User: An isoleucine on a helix of the twitching motility protein PilT, from the Terrabacteria group, sits among hydrophobic side chains of a 65-residue minibinder.

The target is: MSKQEIVYNVKEEIAMIQIIVGAKGKGKTKILIDKANSEIGAVKGNVFYLDKSNKIMYELNNKIRLINVKDYCIETPKEFIGFVCGLIAANHDLQKIYLDSFMKIACTCQEDISDVLDKIEMISTKFQVDFIISISINENDLPDTKKQNVIVAL

The starting binder is: NHHDEEEEKLLKLILKLLPRYKKNKEFLRYQRKHGHHHKSEEVKKKEKAAIDFNREFNKLVNKLQ

In silico complex, binder last:
Amino acid sequence: MSKQEIVYNVKEEIAMIQIIVGAKGKGKTKILIDKANSEIGAVKGNVFYLDKSNKIMYELNNKIRLINVKDYCIETPKEFIGFVCGLIAANHDLQKIYLDSFMKIACTCQEDISDVLDKIEMISTKFQVDFIISISINENDLPDTKKQNVIVAL
Amino acid sequence: NHHDEEEEKLLKLILKLLPRYKKNKEFLRYQRKHGHHHKSEEVKKKEKAAIDFNREFNKLVNKLQ
């Protein structure tokens, strides 16, 4: 196994925040769904998938809980962060959360996204919950400090 | 060549510390699952140490290219 392969494997094994980027319509949701379905068998705890609608309900493994964030009066990033903390607090076995359409469900924009992602990172470390996040943004427009978390750029 | 030696030393250190990183994750997950009631100061100190260690470990890994 090469040095570069060992480094890649270590980084992937310990990654608690993973980001998928690309413009709207580039296939991020398909990648996120496929990743969630492929990973569910290896997760010992519970898995949630947060989205802006229930459109993908029949594409997800039924062990994954789909949550339509738009049903819960989330209008600000602070409300979104509180909602995520609430899910973690009520579900002690919650281990992994997929966040689709991130800017829409977190009610944030390109200019403010870094602050929200920082809070997600803090939550992830404190509670040991993994986040896989789909963001409709070009990689070049993602804050530089978050580019190390990108696993796919479309 | 000097960069290669430093990066190889860093990788060896990371691989040596990786088991402790994994143990800390399991400990923190266990505490979250079973430690919802009154925690002793000793447990709180161990939790903080585990979080601090894993944060520093992540910084080491981020230095790898």

How do they meet?

Advisor: That isoleucine, target Ile14, meets Tyr21 on the binder's first helix and Phe57 and Val61 on its second. All structures and changes in binding here are predictions, not measurements.

User: Binder Arg29, in the first helix, touches target Gln95 and Gln128 and hydrogen-bonds to the latter's backbone. Does Arg29Ser help or harm?

Advisor: It helps predicted binding, giving the best design so far. Serine only grazes Gln128, and some first-helix contacts disappear, but binder Arg55 gains target Met122 and Thr125, and binder Val61 gains target Val10. The shorter side chain may let the binder settle differently.

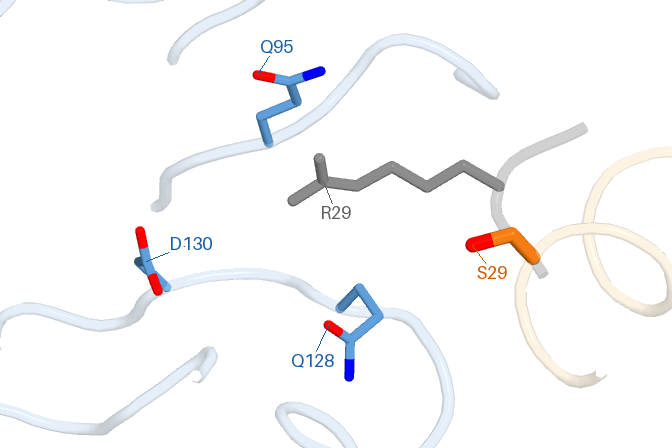
Arg29Ser, with the old side chain gray, the new one orange, and target Gln95, Gln128 and Asp130 blue. Dashes in these pictures mark polar contacts in a single prediction; the text follows the consensus of the predictions, so the two can differ.

User: Neighboring binder Leu28 brushes target Thr125 and Lys126. Does adding Leu28Asp make binding weaker or stronger?

Advisor: Much weaker, in the prediction, with no reliable bound arrangement. Burying a charge at this position is probably costly.

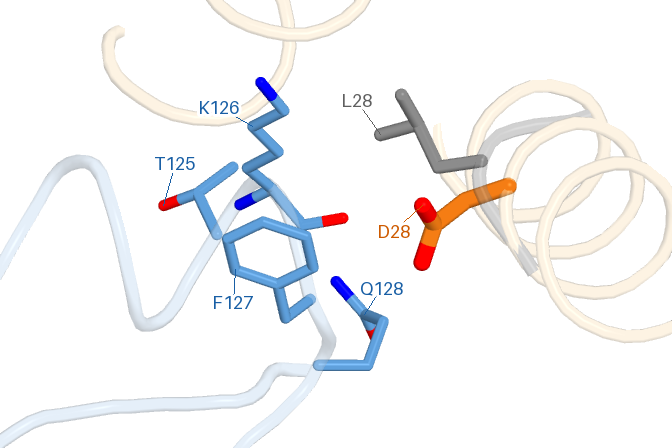
Leu28Asp overlaid on the earlier pose, beside target Thr125, Lys126 and Phe127.

User: Binder Leu15 touches target Ile6, and binder Asn54 grazes target Thr125. Binder Arg32 hydrogen-bonds to the target backbone at Asn91, His92, Leu94 and Phe127. Good or bad: Leu15Tyr+Arg32Pro+Asn54Thr?

Advisor: Very bad for predicted binding, and the mutant cannot be placed with confidence. Proline cannot make arginine's hydrogen bonds and may distort the first helix, though the other substitutions could share the blame.

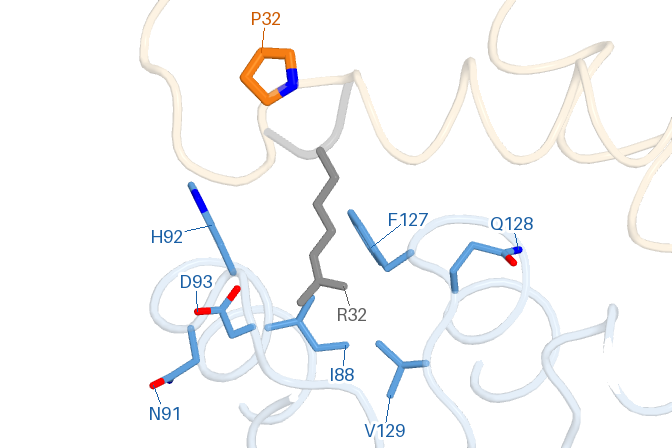
Arg32Pro overlaid on the earlier pose, beside target Asn91, His92 and Phe127.

User: Binder Leu15 meets target Ile6, while second-helix Glu47 skims target Lys126 and Asn58 rests against target Ile14. Is Leu15Phe+Glu47Ala+Asn58Ala better, worse or a tie?

Advisor: A predicted tie, and ties are not carried forward. Phenylalanine still meets Ile6, Ala47 has no lasting contact, and Ala58 hardly reaches Ile14. Small effects could be canceling.

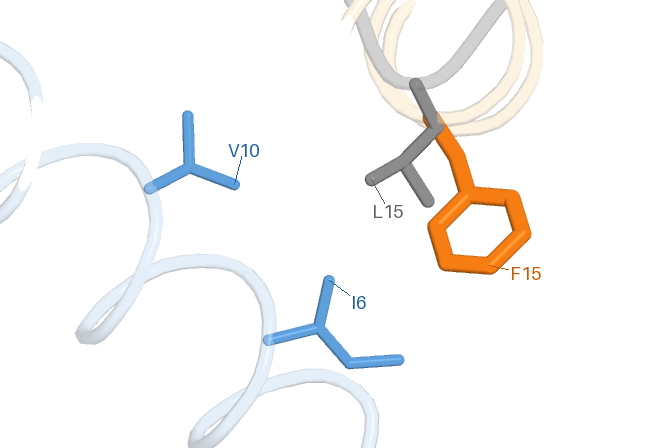
Leu15Phe beside target Ile6 and Val10.

User: Binder Arg55, in the second helix, lies against target Met122 and Thr125. What is the outcome of Arg55Ile?

Advisor: A large predicted improvement, which joins Ser29 in the best design so far. Isoleucine sits against target Glu121 and Thr125, and binder Leu28 now settles onto Thr125 too. A compact, uncharged side chain seems to suit this helical surface better than a long, charged one.

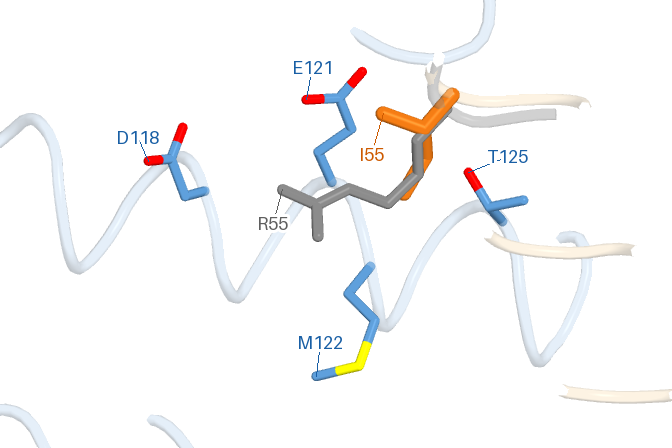
Arg55Ile beside target Glu121, Met122 and Thr125.

User: Binder Arg32 still bonds to the backbone of target Asn91, His92, Leu94 and Phe127. Tell me plainly whether Arg32Lys helps or harms.

Advisor: It harms modelled binding and is set aside. Lysine keeps the bonds to Leu94 and Phe127 but loses the others, probably because its amine cannot span as much backbone as arginine's broad guanidinium group.

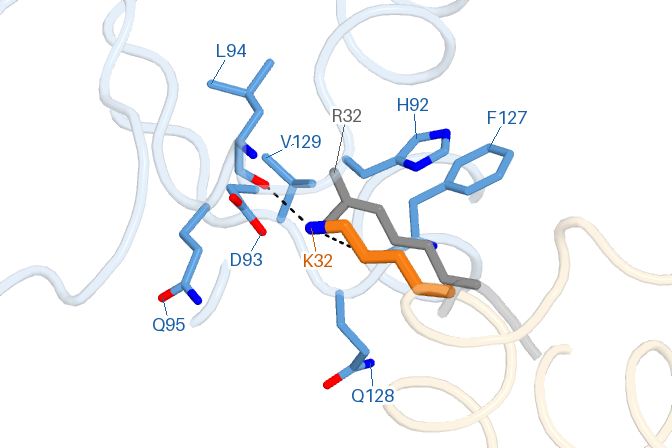
Arg32Lys beside target His92, Leu94 and Phe127.

User: Binder Asn58 rests against target Ile14. Is the Asn58Tyr mutant a stronger or weaker binder?

Advisor: A far weaker one, as computed. Tyrosine touches target Ile14 and Glu121 and hydrogen-bonds to Asn149, but binder Phe57 loses Ile14 and binder Lys25 loses its hydrogen bond to target Gln128. The bulky ring may push the binder out of position.

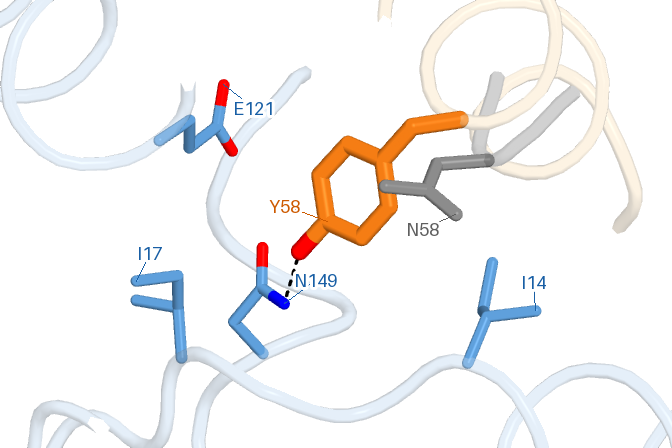
Asn58Tyr beside target Ile14, Glu121 and Asn149.

User: At that same contact with target Ile14, is Asn58Lys good or bad?

Advisor: Neither, by prediction, so asparagine stays. Lysine keeps Ile14 and adds a salt bridge to target Glu121 and a hydrogen bond to Thr125. These may only repay the cost of shedding water and fixing a flexible chain.

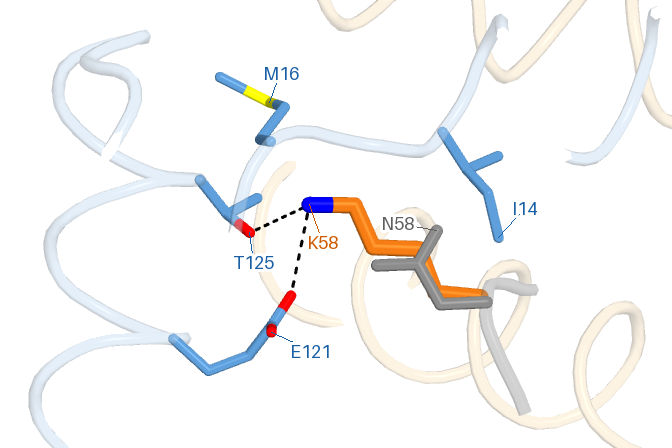
Asn58Lys beside target Ile14, Glu121 and Thr125.

User: Binder Lys16 has no steady partner, Lys25 hydrogen-bonds to target Gln128, and Asn58 touches target Ile14. Tag Lys16Ala+Lys25Arg+Asn58Arg as better, worse or a tie.

Advisor: Worse, in the prediction. Ala16 makes no lasting contact, while both arginines keep the old partners. Arg25 adds a salt bridge to target Asp130, and Arg58 a hydrogen bond to target Thr125. The contacts do not explain the decline.

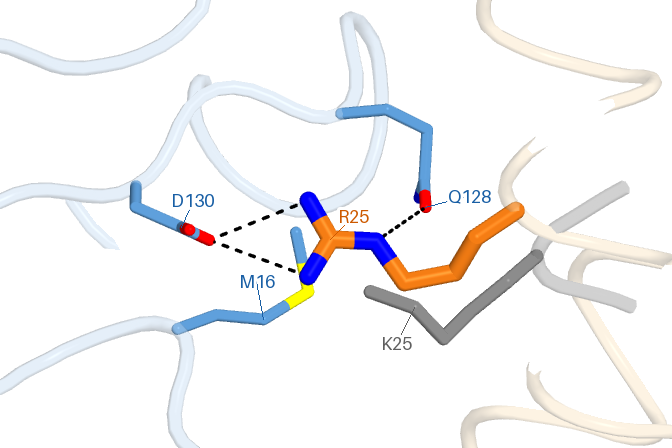
Lys25Arg beside target Gln128 and Asp130.

User: Binder Lys22 leans on target Glu13, Arg32 holds the target backbone, and Asn58 meets target Ile14. What comes of Lys22Arg+Arg32Lys+Asn58Pro?

Advisor: A predicted improvement, so all three enter the best design so far. Arg22 forms a salt bridge with Glu13, Lys32 bonds to target Leu94 and Phe127, and Pro58 lies against Ile14. Since Arg32Lys alone is unfavorable, the gain presumably involves one or both of the others, even though proline often strains helices.

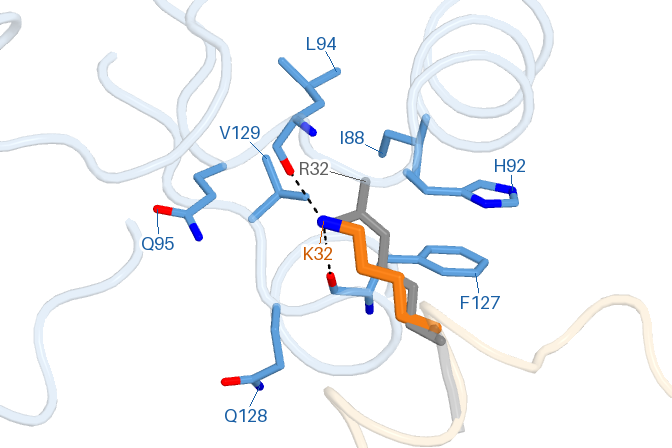
Arg32Lys within the triple mutant, beside target His92, Leu94 and Phe127.

User: Binder Asn62, late in the second helix, touches target Gln148. Does Asn62Ser help or harm?

Advisor: Neither, really, as modelled. Serine keeps the contact and adds a hydrogen bond to Gln148, perhaps worth little more than one to water.

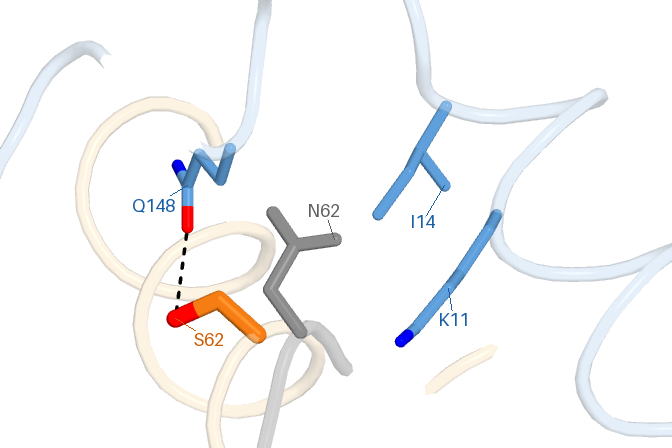
Asn62Ser beside target Lys11, Ile14 and Gln148.

User: Binder Arg22 pairs with target Glu13, Lys32 bonds to target Leu94 and Phe127, and Pro58 meets target Ile14. Does Arg22Ala+Lys32Glu+Pro58Lys weaken or strengthen binding?

Advisor: It greatly weakens predicted binding, leaving no trustworthy pose. Alanine cannot form the salt bridge, and glutamate cannot donate hydrogen bonds to backbone oxygens. Both are plausible causes, but neither is separated from the loss of proline.

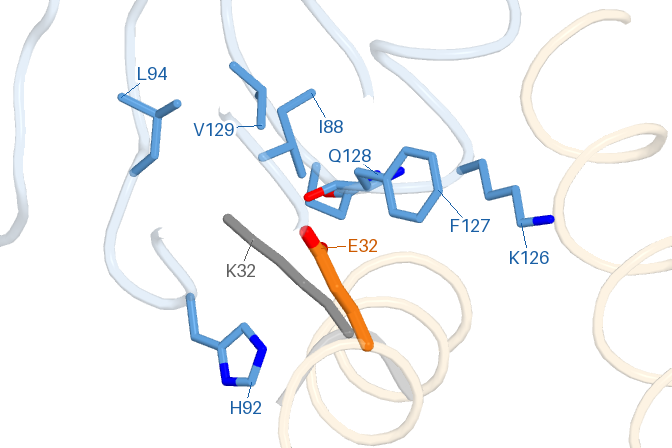
Lys32Glu overlaid on the earlier pose, beside target His92, Leu94 and Phe127.

User: His36, in the loop between the binder's helices, just reaches target His92. Good or bad for binding: His36Leu?

Advisor: Neither, by prediction. Leucine finds no steady partner, suggesting that this position contributes little.

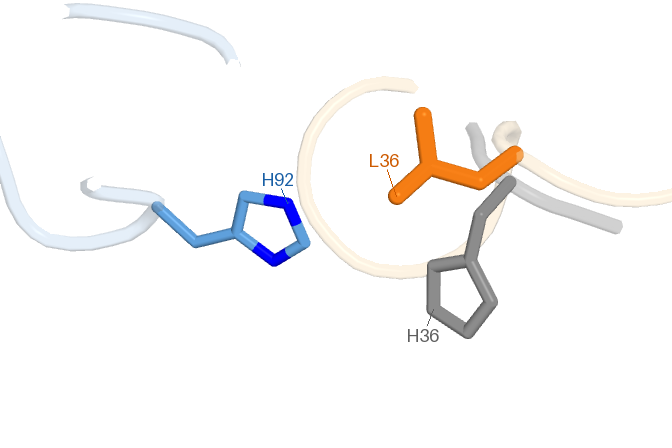
His36Leu beside target His92.

User: Binder Ile55 now sits against target Met122 and Thr125. Is Ile55His better, worse or a tie?

Advisor: A computed tie. Histidine keeps Met122, although both it and binder Leu28 lose their packing against Thr125. The earlier gain here may therefore owe more to removing arginine than to isoleucine's exact shape.

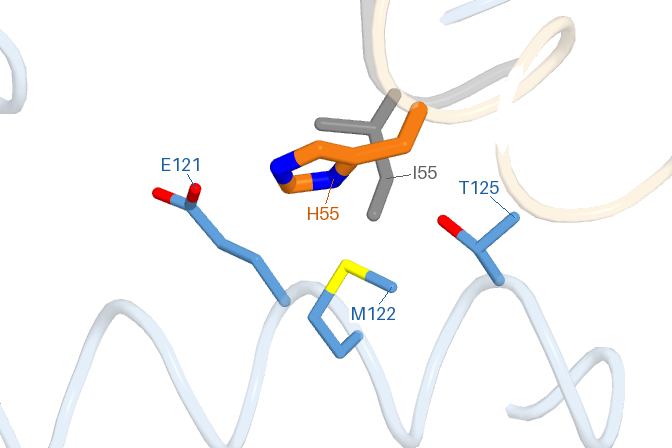
Ile55His beside target Glu121, Met122 and Thr125.

User: Binder Lys59, in the second helix, grazes target Gln148. What does Lys59Arg do to binding?

Advisor: No meaningful shift is predicted. Arginine forms a salt bridge with target Glu121, and binder Leu11 gains target Val7. As with Asn58Lys, pairing with Glu121 appears to bring little.

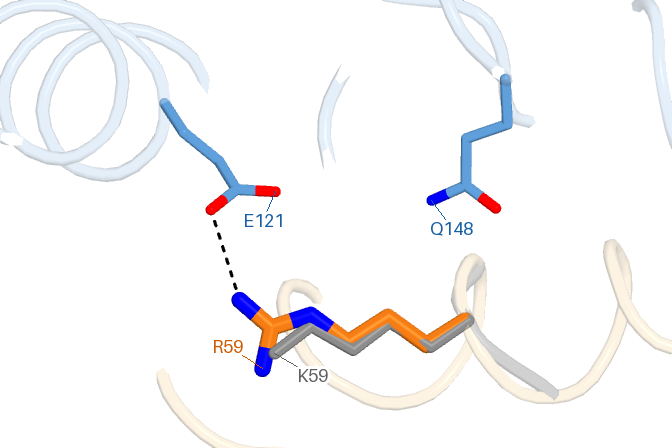
Lys59Arg beside target Glu121 and Gln148.

User: Binder Ile51, on the same helix, rests on target Lys126. Does Ile51Val help or harm?

Advisor: Neither, in the prediction. Valine keeps that contact, so isoleucine's extra carbon seems dispensable.

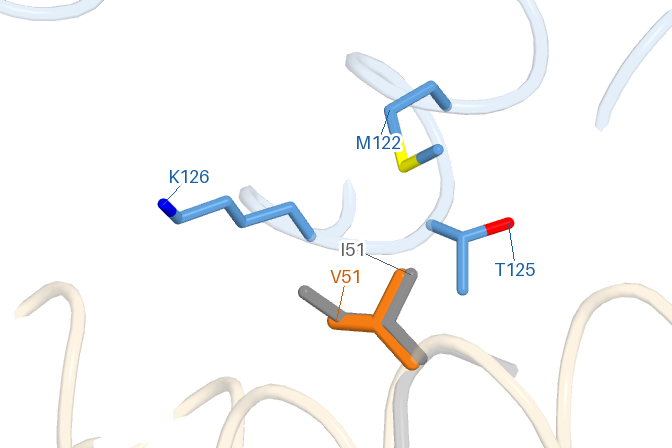
Ile51Val beside target Met122, Thr125 and Lys126.

User: Which design is best overall, and what does this target want?

Advisor: The best carries Lys22Arg+Arg29Ser+Arg32Lys+Arg55Ile+Asn58Pro. It has a confidently modelled interface and is predicted to bind far better than the start.

Its sequence is: NHHDEEEEKLLKLILKLLPRYRKNKEFLSYQKKHGHHHKSEEVKKKEKAAIDFNIEFPKLVNKLQ

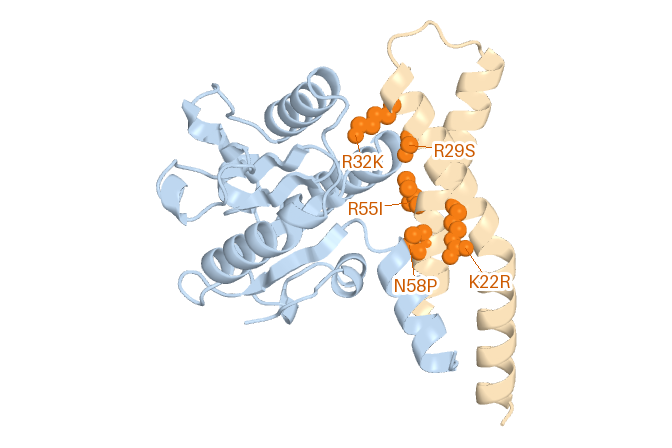
The final complex, with the target pale blue, the binder pale orange, and side chains that differ from the start as orange spheres.

The predictions favor hydrophobic cover for target Ile14, supplied by binder Tyr21, Phe57, Pro58 and Val61, with binder Leu15 and Leu64 meeting target Ile6 and Val7. Against target Met122, Thr125 and Lys126, they favor uncharged binder residues: leucine at 28, isoleucine or valine at 51, and isoleucine or histidine at 55.

They also favor a small serine at binder position 29 and a positive hydrogen-bond donor at 32, where arginine beats lysine when compared alone. Binder Arg22 pairs with target Glu13, though its separate value is unknown, and binder Lys25 bonds to target Gln128.

They disfavor aspartate at 28, arginine at 55, tyrosine at 58, and the combinations that put proline or glutamate at 32. Extra polar contacts to target Glu121 or Gln148 bring no clear predicted gain.